A tryptophan lies on a strand of the target, the acetyltransferase that modifies ribosomal protein bS18 in Gammaproteobacteria, in a site that also takes in neighbouring strands, loops and a helix. The binder is a 64-residue miniprotein. All structures and outcomes here come from a structural model, so they are likely but unverified predictions.

Target: MSAVLETPVPVFRPMTDADLDQIIQIENSAYTHPWTEMIFLDCLRVGYSCWIMEVDETIIAYGVMSVVAGECHLLNLCVKPDQQNSGYGSLLLEHLLILAREHKANIAFLEVRPSNHVALHLYQQAGFDEVGMRRNYYPAVIGREDAIILARHLA

Starting binder: MLSRENIKLRFIHEFKNGYLLFRAELDDGRVFYVAIPAKIVDSLSEDELIDFVIKRLNKVLGED

Predicted complex (target, then binder):
């Protein structure tokens, strides 16, 4: 394969209030039931780990996690829809898990819609296993949708 | 504008896809992480790597 192609160099940095206009645009384009700006502001205020991934000065992904009592809870992980098949989700996820280990987490948890096949594939490839389910957890266009609970040991 | 004296760079992790993760800490306590292809890192001296990172961070900070 040719080595002439320009290779991206992602930069990971903490999210700030100034990022939220761009984040909301991405969030709304990526989800039927997006987080609101107030939810992101609340996460920043309470001190959750909120991280931005930039490529070529453009925000292309972000993630929010809490690390408390030896547990990481991945609350949101989003890649711009037009960038999704580029491996960026995997890079951001592993970055967050590295940070979680530095904050002494031994295990990571997340919830995901069964219908979100892209995210399920990402998490399964990253070593997450199904450990439970919450019935009718998510709103849906018709009725509600269950949440699959996934976990990965970090130690 | 960042210079070499304003940044501490430390290797953190090698990703499966051939990227290396570095932690860059600025004098003011701000921390950034930069994922760089291993082939690029291997082609650079230590000083060149620091300059490479500085160039990227200056763009992120709006310090072109």
């Amino acid at each position: 394969m040719s080595a002439v192609l320009e290779t991206p160099v992602p930069v990971f940095r903490p999210m700030t209030d100034a990022d939220l206009d761009q984040i909301i645009q991405i969030e709304n384009s990526a989800y039927t039931h997006p987080w609101t700006e107030m939810i992101f502001l609340d996460c920043l205020r309470v001190g959750y780990s909120c991280w931005i991934m930039e490529v070529d000065e453009t925000i292309i992904a972000y993630g929010v996690m809490s690390v408390v009592a030896g547990e990481c809870h991945l609350l949101n992980l989003c890649v711009k829809p037009d960038q999704q098949n580029s491996g960026y989700g995997s890079l951001l996820l592993e970055h967050l898990l590295i940070l979680a280990r530095e904050h002494k987490a031994n295990i990571a948890f997340l919830e995901v819609r069964p219908s979100n096949h892209v995210a399920l594939h990402l998490y399964q490839q990253a070593g997450f296993d199904e450990v439970g389910m919450r019935r009718n957890y998510y709103p849906a266009v018709i009725g509600r949708e269950d949440a699959i609970i996934l976990a990965r040991h970090l130690a | 504008m960042l210079s070499r004296e304003n940044i501490k760079l430390r290797f953190i992790h090698e990703f499966k896809n051939g990227y290396l993760l570095f932690r860059a800490e600025l004098d003011d306590g701000r921390v950034f992480y930069v994922a760089i292809p291993a082939k690029i890192v291997d082609s650079l001296s230590e000083d060149e790597l620091i300059d490479f990172v500085i160039k990227r961070l200056n763009k992120v900070l709006g310090e072109d």

Each mutant is made from, and compared with, the best design so far, called the working design. Substitutions are always in the binder.

## Positions 52 and 60

Would F to Q at position 52 and V to I at position 60 alter binding? On the second helix, F52 rests on target V9 and V60 on target V11.

Prediction: Yes, it is far weaker. I60 still meets V11, but Q52 leaves V9 and only grazes target V4 and L5. Lost hydrophobic cover is a plausible cause, though the pair is not separated.

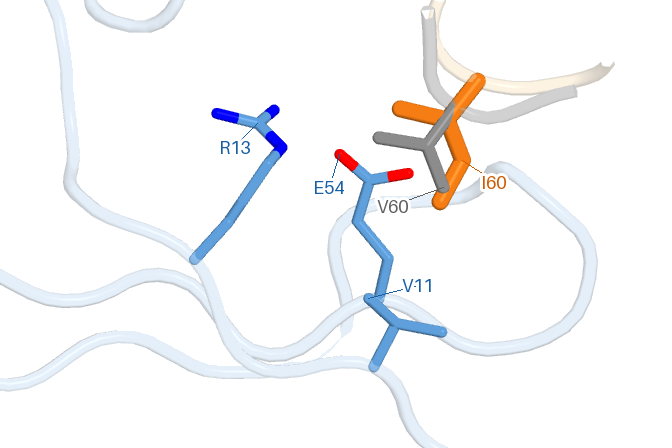
V to I at position 60 near target V11, R13 and E54, with the old side chain gray, the new one orange and the target blue. Each close-up shows one of several predicted models, with close polar atoms joined by dashes; a bond that most other predictions lack is treated as absent in the text.

## Position 32

Does binding rise after F to L at position 32? F32, on the third strand, lies against target R13.

Prediction: Yes, it rises, and this becomes the working design. L32 keeps the same partner, so the contacts do not explain the gain.

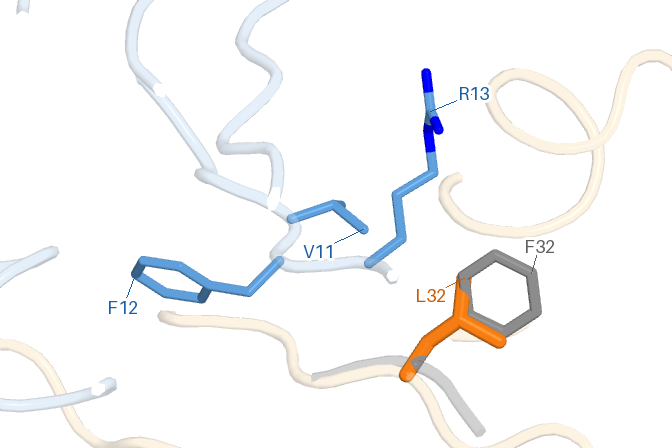
F to L at position 32 near target V11, F12 and R13.

## Position 15

Is the mutant with F to L at position 15 a worse binder? F15, on the first strand, meets L91 and E94 of the target helix.

Prediction: No, they are comparable, and F15 stays. Leucine reaches both partners, suggesting that a ring is not essential here.

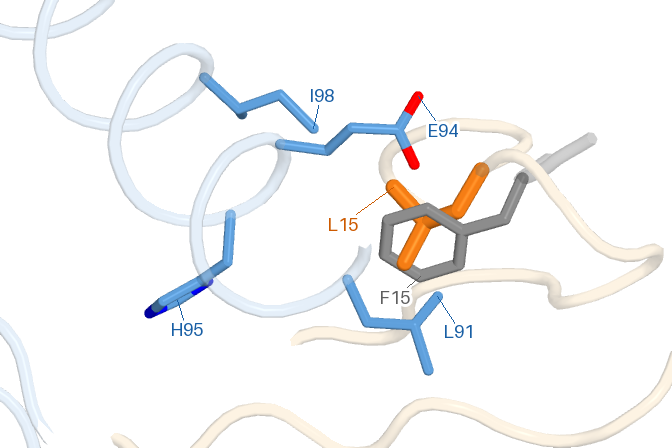
F to L at position 15 near target L91, E94, H95 and I98.

## Positions 15 and 19

Would F to H at position 15 and Y to I at position 19 be a step backward? F15 touches target L91 and E94. Y19, on the second strand, covers target P8 and P10 and hydrogen-bonds to the P8 backbone.

Prediction: Yes, binding worsens greatly. H15 keeps its partners and adds a hydrogen bond to E94, but I19 loses both prolines and the backbone bond, making it the likelier culprit.

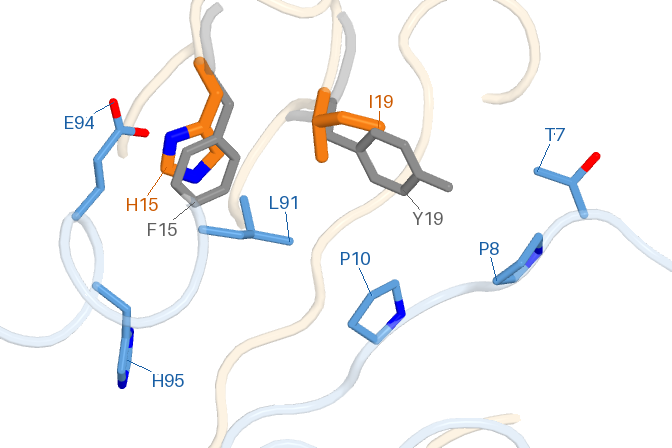
F to H at position 15 and Y to I at position 19 near target P8, P10, L91 and E94.

## Positions 15 and 56

What follows from F to L at position 15 with R to A at position 56? F15 meets target L91 and E94, while R56, on the second helix, lies on target V9.

Prediction: Decline. L15 holds its contacts, but A56 hardly reaches V9 or V11. Since L15 alone is neutral, losing arginine's long side chain probably accounts for the drop.

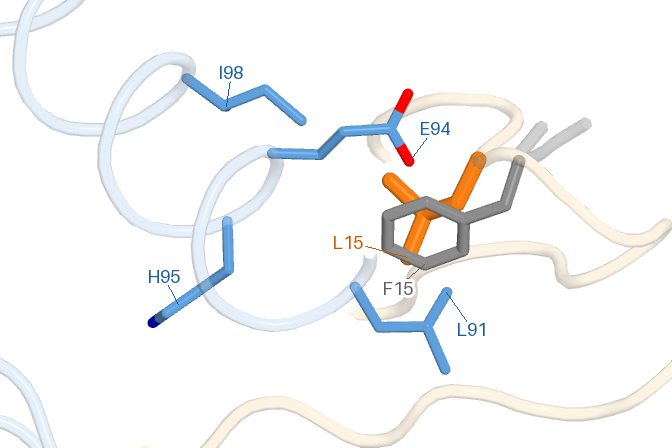
F to L at position 15 near target L91, E94, H95 and I98.

## Positions 17 and 21

Would N to Q at position 17 and L to Y at position 21 make the binder better? N17, in a loop, just brushes target L91; L21, on the second strand, touches target F12.

Prediction: Probably, yes, and both enter the working design. Q17 rests on L91 and hydrogen-bonds to target S90. Y21 spans target F12, H95 and I98 and hydrogen-bonds to H95. Both longer side chains combine packing with a polar contact, so either could contribute. Binder Y19 now touches L91 and loses its bond to target P8.

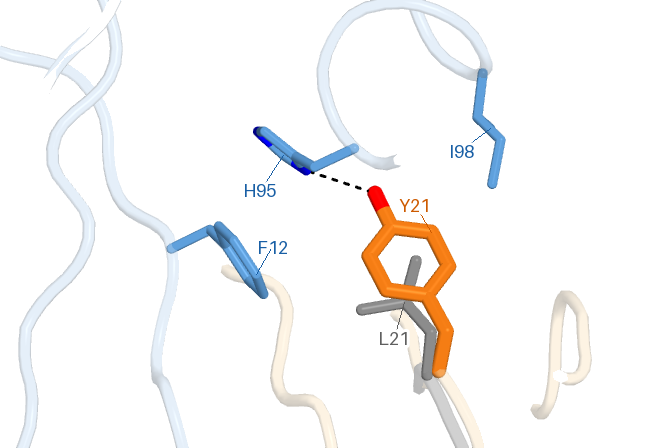
L to Y at position 21 near target F12, H95 and I98.

## Position 57

Would L to V at position 57 change binding? L57, on the second helix, touches target V11.

Prediction: No, essentially not, and L57 stays. The shorter valine loses V11, but binder V34 picks it up, perhaps compensating.

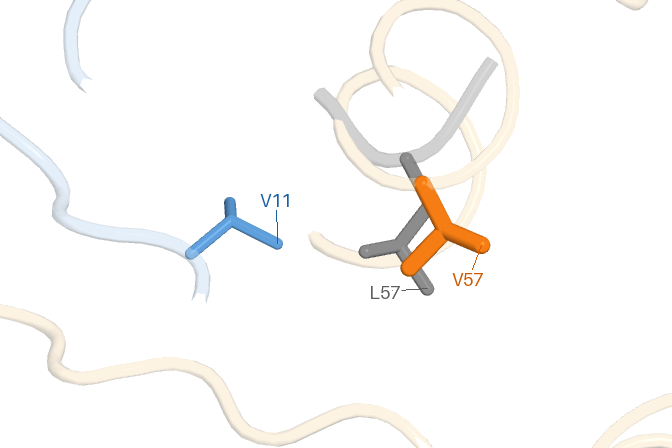
L to V at position 57 near target V11.

## Positions 33 and 57

Does binding rise after Y to N at position 33 and L to I at position 57? Y33, on the third strand, pairs backbones with target F12 and nestles among target F12, W51, H95 and L99. L57 touches target V11.

Prediction: No, it falls. N33 keeps the backbone pairing but loses W51 and L99, and I57 leaves V11. Valine at 57 loses that contact harmlessly, which points to the missing ring.

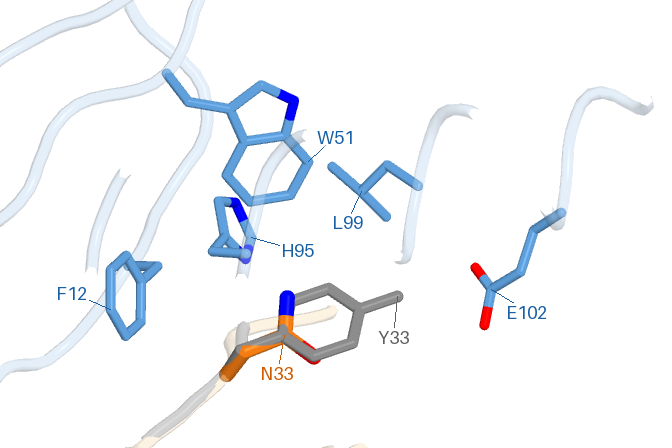
Y to N at position 33 near target F12, W51, H95 and L99.

## Position 40

Is the mutant with I to T at position 40 a worse binder? I40, on the first helix, touches target T7.

Prediction: No, they are comparable, and I40 stays. T40 makes no lasting contact, so this edge of the interface seems to contribute little.

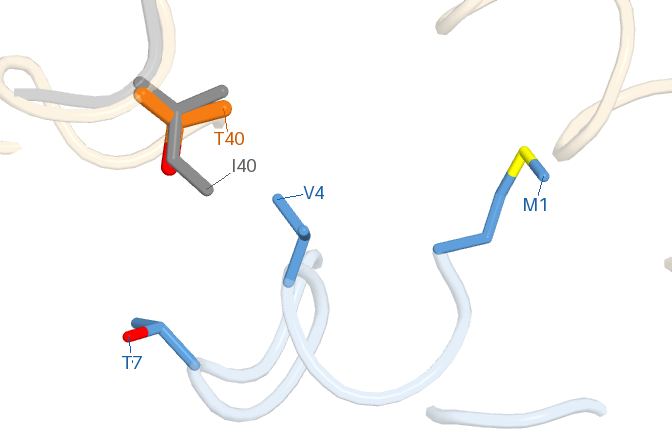
I to T at position 40 near target M1, V4 and T7.

## Positions 19 and 59

Would Y to E at position 19 and K to M at position 59 be a step backward? Y19 rests on target P10 and L91; K59, on the second helix, lies against target E57.

Prediction: Yes, binding worsens sharply. The binder sits differently, and neither new residue holds a contact. Glutamate suits a nonpolar patch poorly, and methionine removes a positive charge beside E57; either may matter.

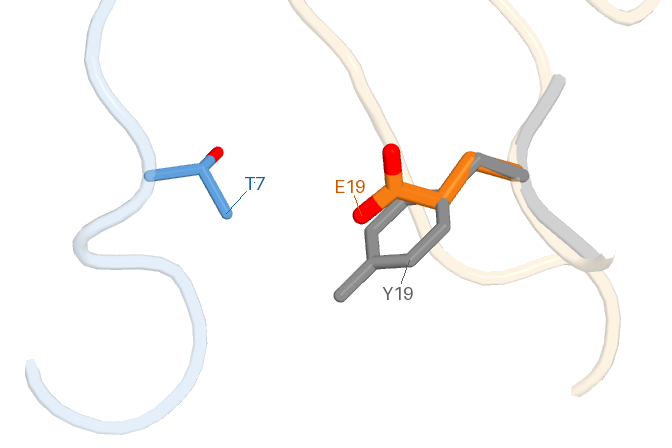
Y to E at position 19 near target T7, with the old binder laid onto the new pose.

## Positions 52 and 56

What is the effect of F to W at position 52 and R to F at position 56? Both original residues lie on target V9.

Prediction: None, so neither is kept. W52 only skims V9, while F56 covers V9 and V11, possibly offsetting contacts lost elsewhere.

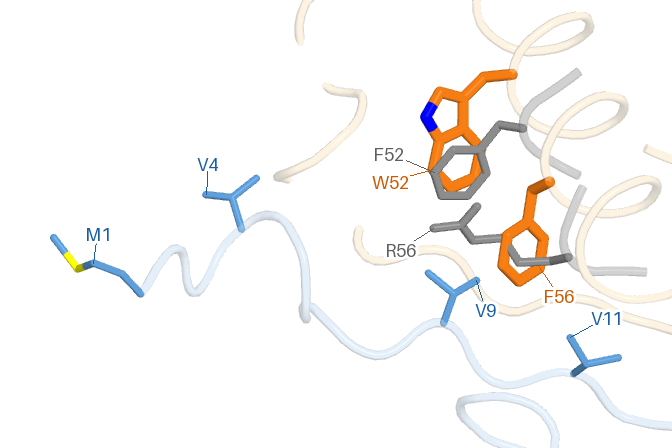
F to W at position 52 and R to F at position 56 near target V9 and V11.

## Positions 33 and 56

Would Y to F at position 33 and R to Y at position 56 make the binder better? Y33 meets target F12, W51, H95 and L99; R56 meets target V9.

Prediction: Probably not; it looks worse. F33 retains these partners, while Y56 covers V9 and V11 and hydrogen-bonds to the V9 backbone and target D56. The contacts leave the decline unexplained.

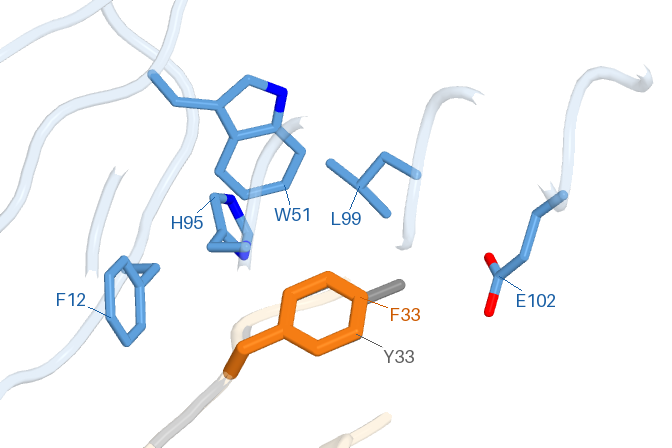
Y to F at position 33 near target F12, W51, H95 and L99.

## Position 52

Would F to N at position 52, where the ring covers target V9, affect binding?

Prediction: Yes, it is weaker. Like glutamine earlier, asparagine abandons V9 and merely brushes target V4 and L5. This lone substitution suggests that the position needs a large hydrophobic side chain.

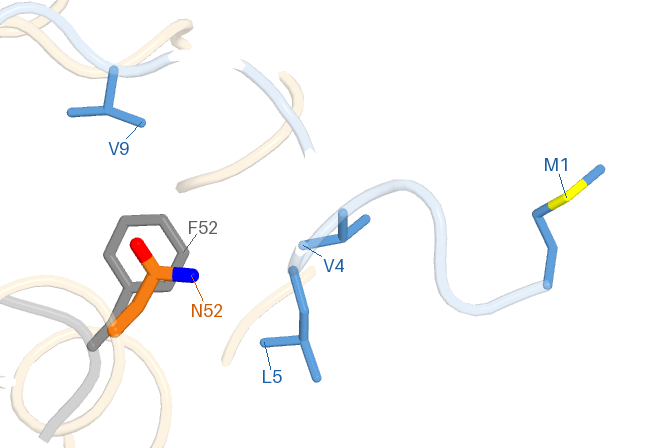
F to N at position 52 near target V4, L5 and V9.

## Positions 19 and 59 again

Does binding rise after Y to R at position 19 and K to N at position 59? Y19 lies on target P10 and L91, and K59 on target E57.

Prediction: No, it falls steeply. The model finds no reliable placement for the binder, so contacts cannot be read. Every mutant replacing Y19 fares much worse, though each carries another substitution.

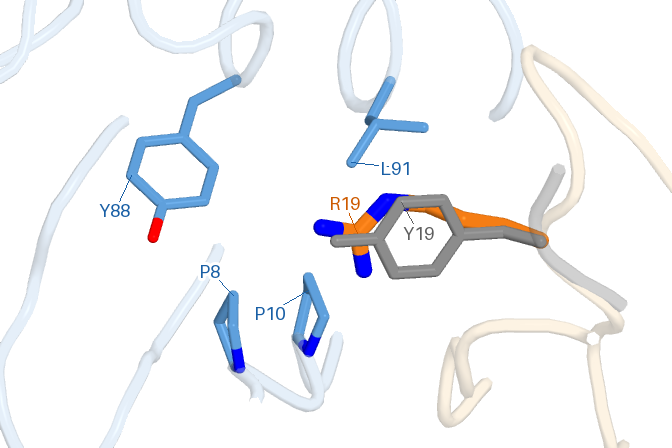
Y to R at position 19 near target P8, P10 and L91, with the mutant laid onto the earlier design's pose.

## Position 35

Is the mutant with A to T at position 35 a worse binder? A35, on the third strand, pairs backbones with target P10 and touches target F12.

Prediction: No, they are comparable, and A35 stays. Threonine preserves both interactions, as expected of a small side chain that suits strands.

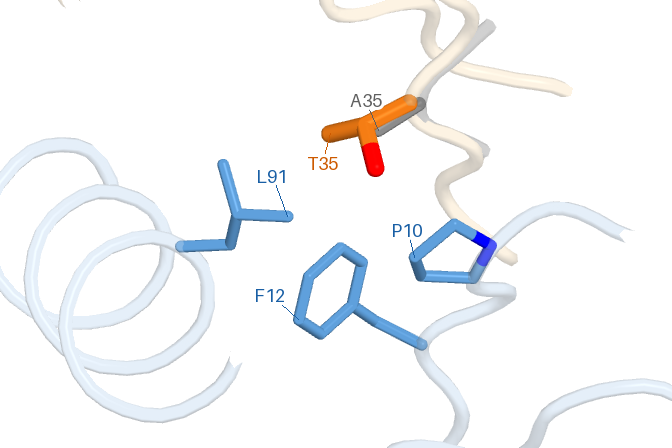
A to T at position 35 near target P10, F12 and L91.

## Position 44

Would L to M at position 44 be a step backward? This loop residue has no lasting target contact.

Prediction: No, more like standing still, and L44 remains. Methionine also stays clear of the target, which probably explains the indifference.

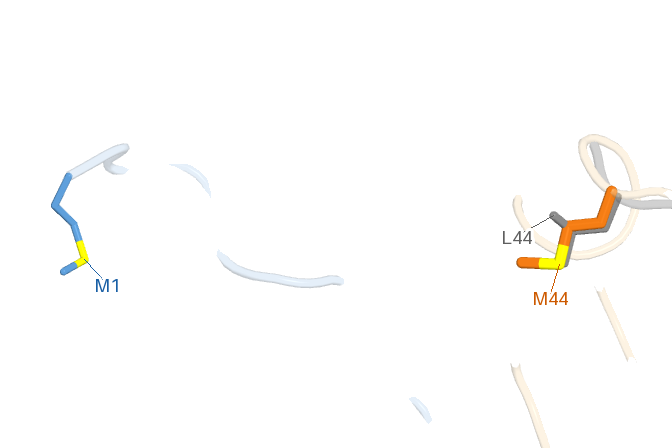
L to M at position 44 near target M1.

## Positions 21 and 59

What follows from Y to Q at position 21 and K to R at position 59? Y21 spans target F12, H95 and I98, hydrogen-bonding to H95; K59 touches target E57.

Prediction: Decline, and a large one. R59 keeps the charge and the contact. Q21 keeps the hydrogen bond but none of the packing, so the lost ring is the likelier cause.

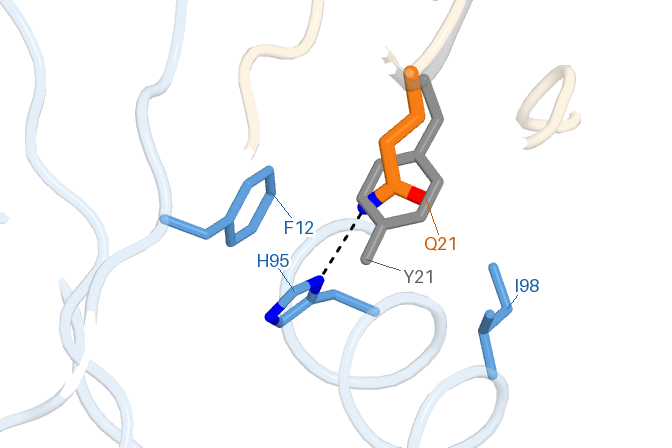
Y to Q at position 21 near target F12, H95 and I98.

## Position 40 again

Would I to V at position 40, which touches target T7, make the binder better?

Prediction: Probably not; it looks unchanged, and I40 stays. Valine still reaches T7, so isoleucine's extra carbon appears dispensable.

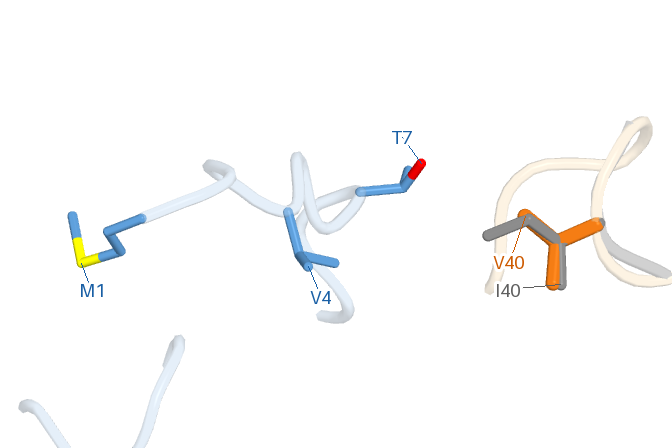
I to V at position 40 near target M1, V4 and T7.

## Positions 3 and 63

Would S to G at position 3 and E to L at position 63 alter binding? Both lie in terminal loops without lasting target contacts.

Prediction: Yes, it is stronger, and both are kept. Neither new residue engages the target, so direct contacts offer no explanation. Removing a negative charge might help near the acidic target E57, which binder D64 now approaches, but that is speculation.

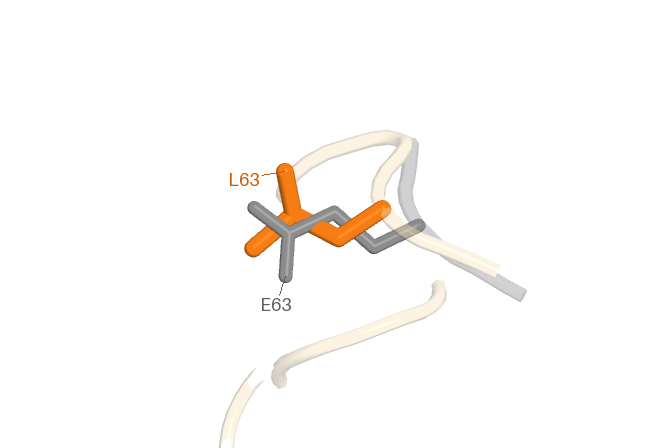
E to L at position 63, with no target residue close enough to draw.

## What the target wants

The best design carries G3, Q17, Y21, L32 and L63. It is predicted to bind far better than the start, with a confidently modelled interface.

Final binder: MLGRENIKLRFIHEFKQGYLYFRAELDDGRVLYVAIPAKIVDSLSEDELIDFVIKRLNKVLGLD

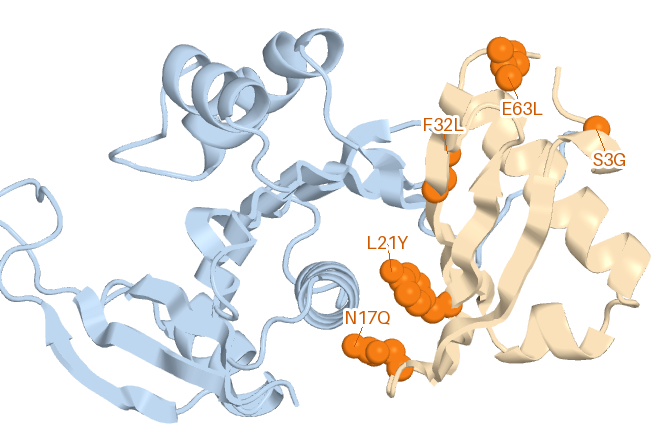
The final complex, with the target pale blue, the binder pale orange and side chains that differ from the start as orange spheres.

The predictions favor a binder strand whose positions 33 and 35 pair with the backbone of target F12 and P10, flanked by aromatic side chains. Binder Y33 reaches target W51 and L99, Y21 bridges F12 to the target helix, and Y19 covers P10 and L91. Evidence for these tyrosines comes from paired substitutions. Binder Q17 adds a hydrogen bond to target S90, and leucine is preferred to phenylalanine at 32.

Over target V9, the predictions favor a large hydrophobe at 52 and more bulk than alanine at 56. Binder K59 suits target E57 chemically, but is never tested alone. Positions 15, 35, 40, 44 and 57 tolerate modest changes. The main thing to avoid is trading interface rings for smaller polar or charged side chains, even when a hydrogen bond survives.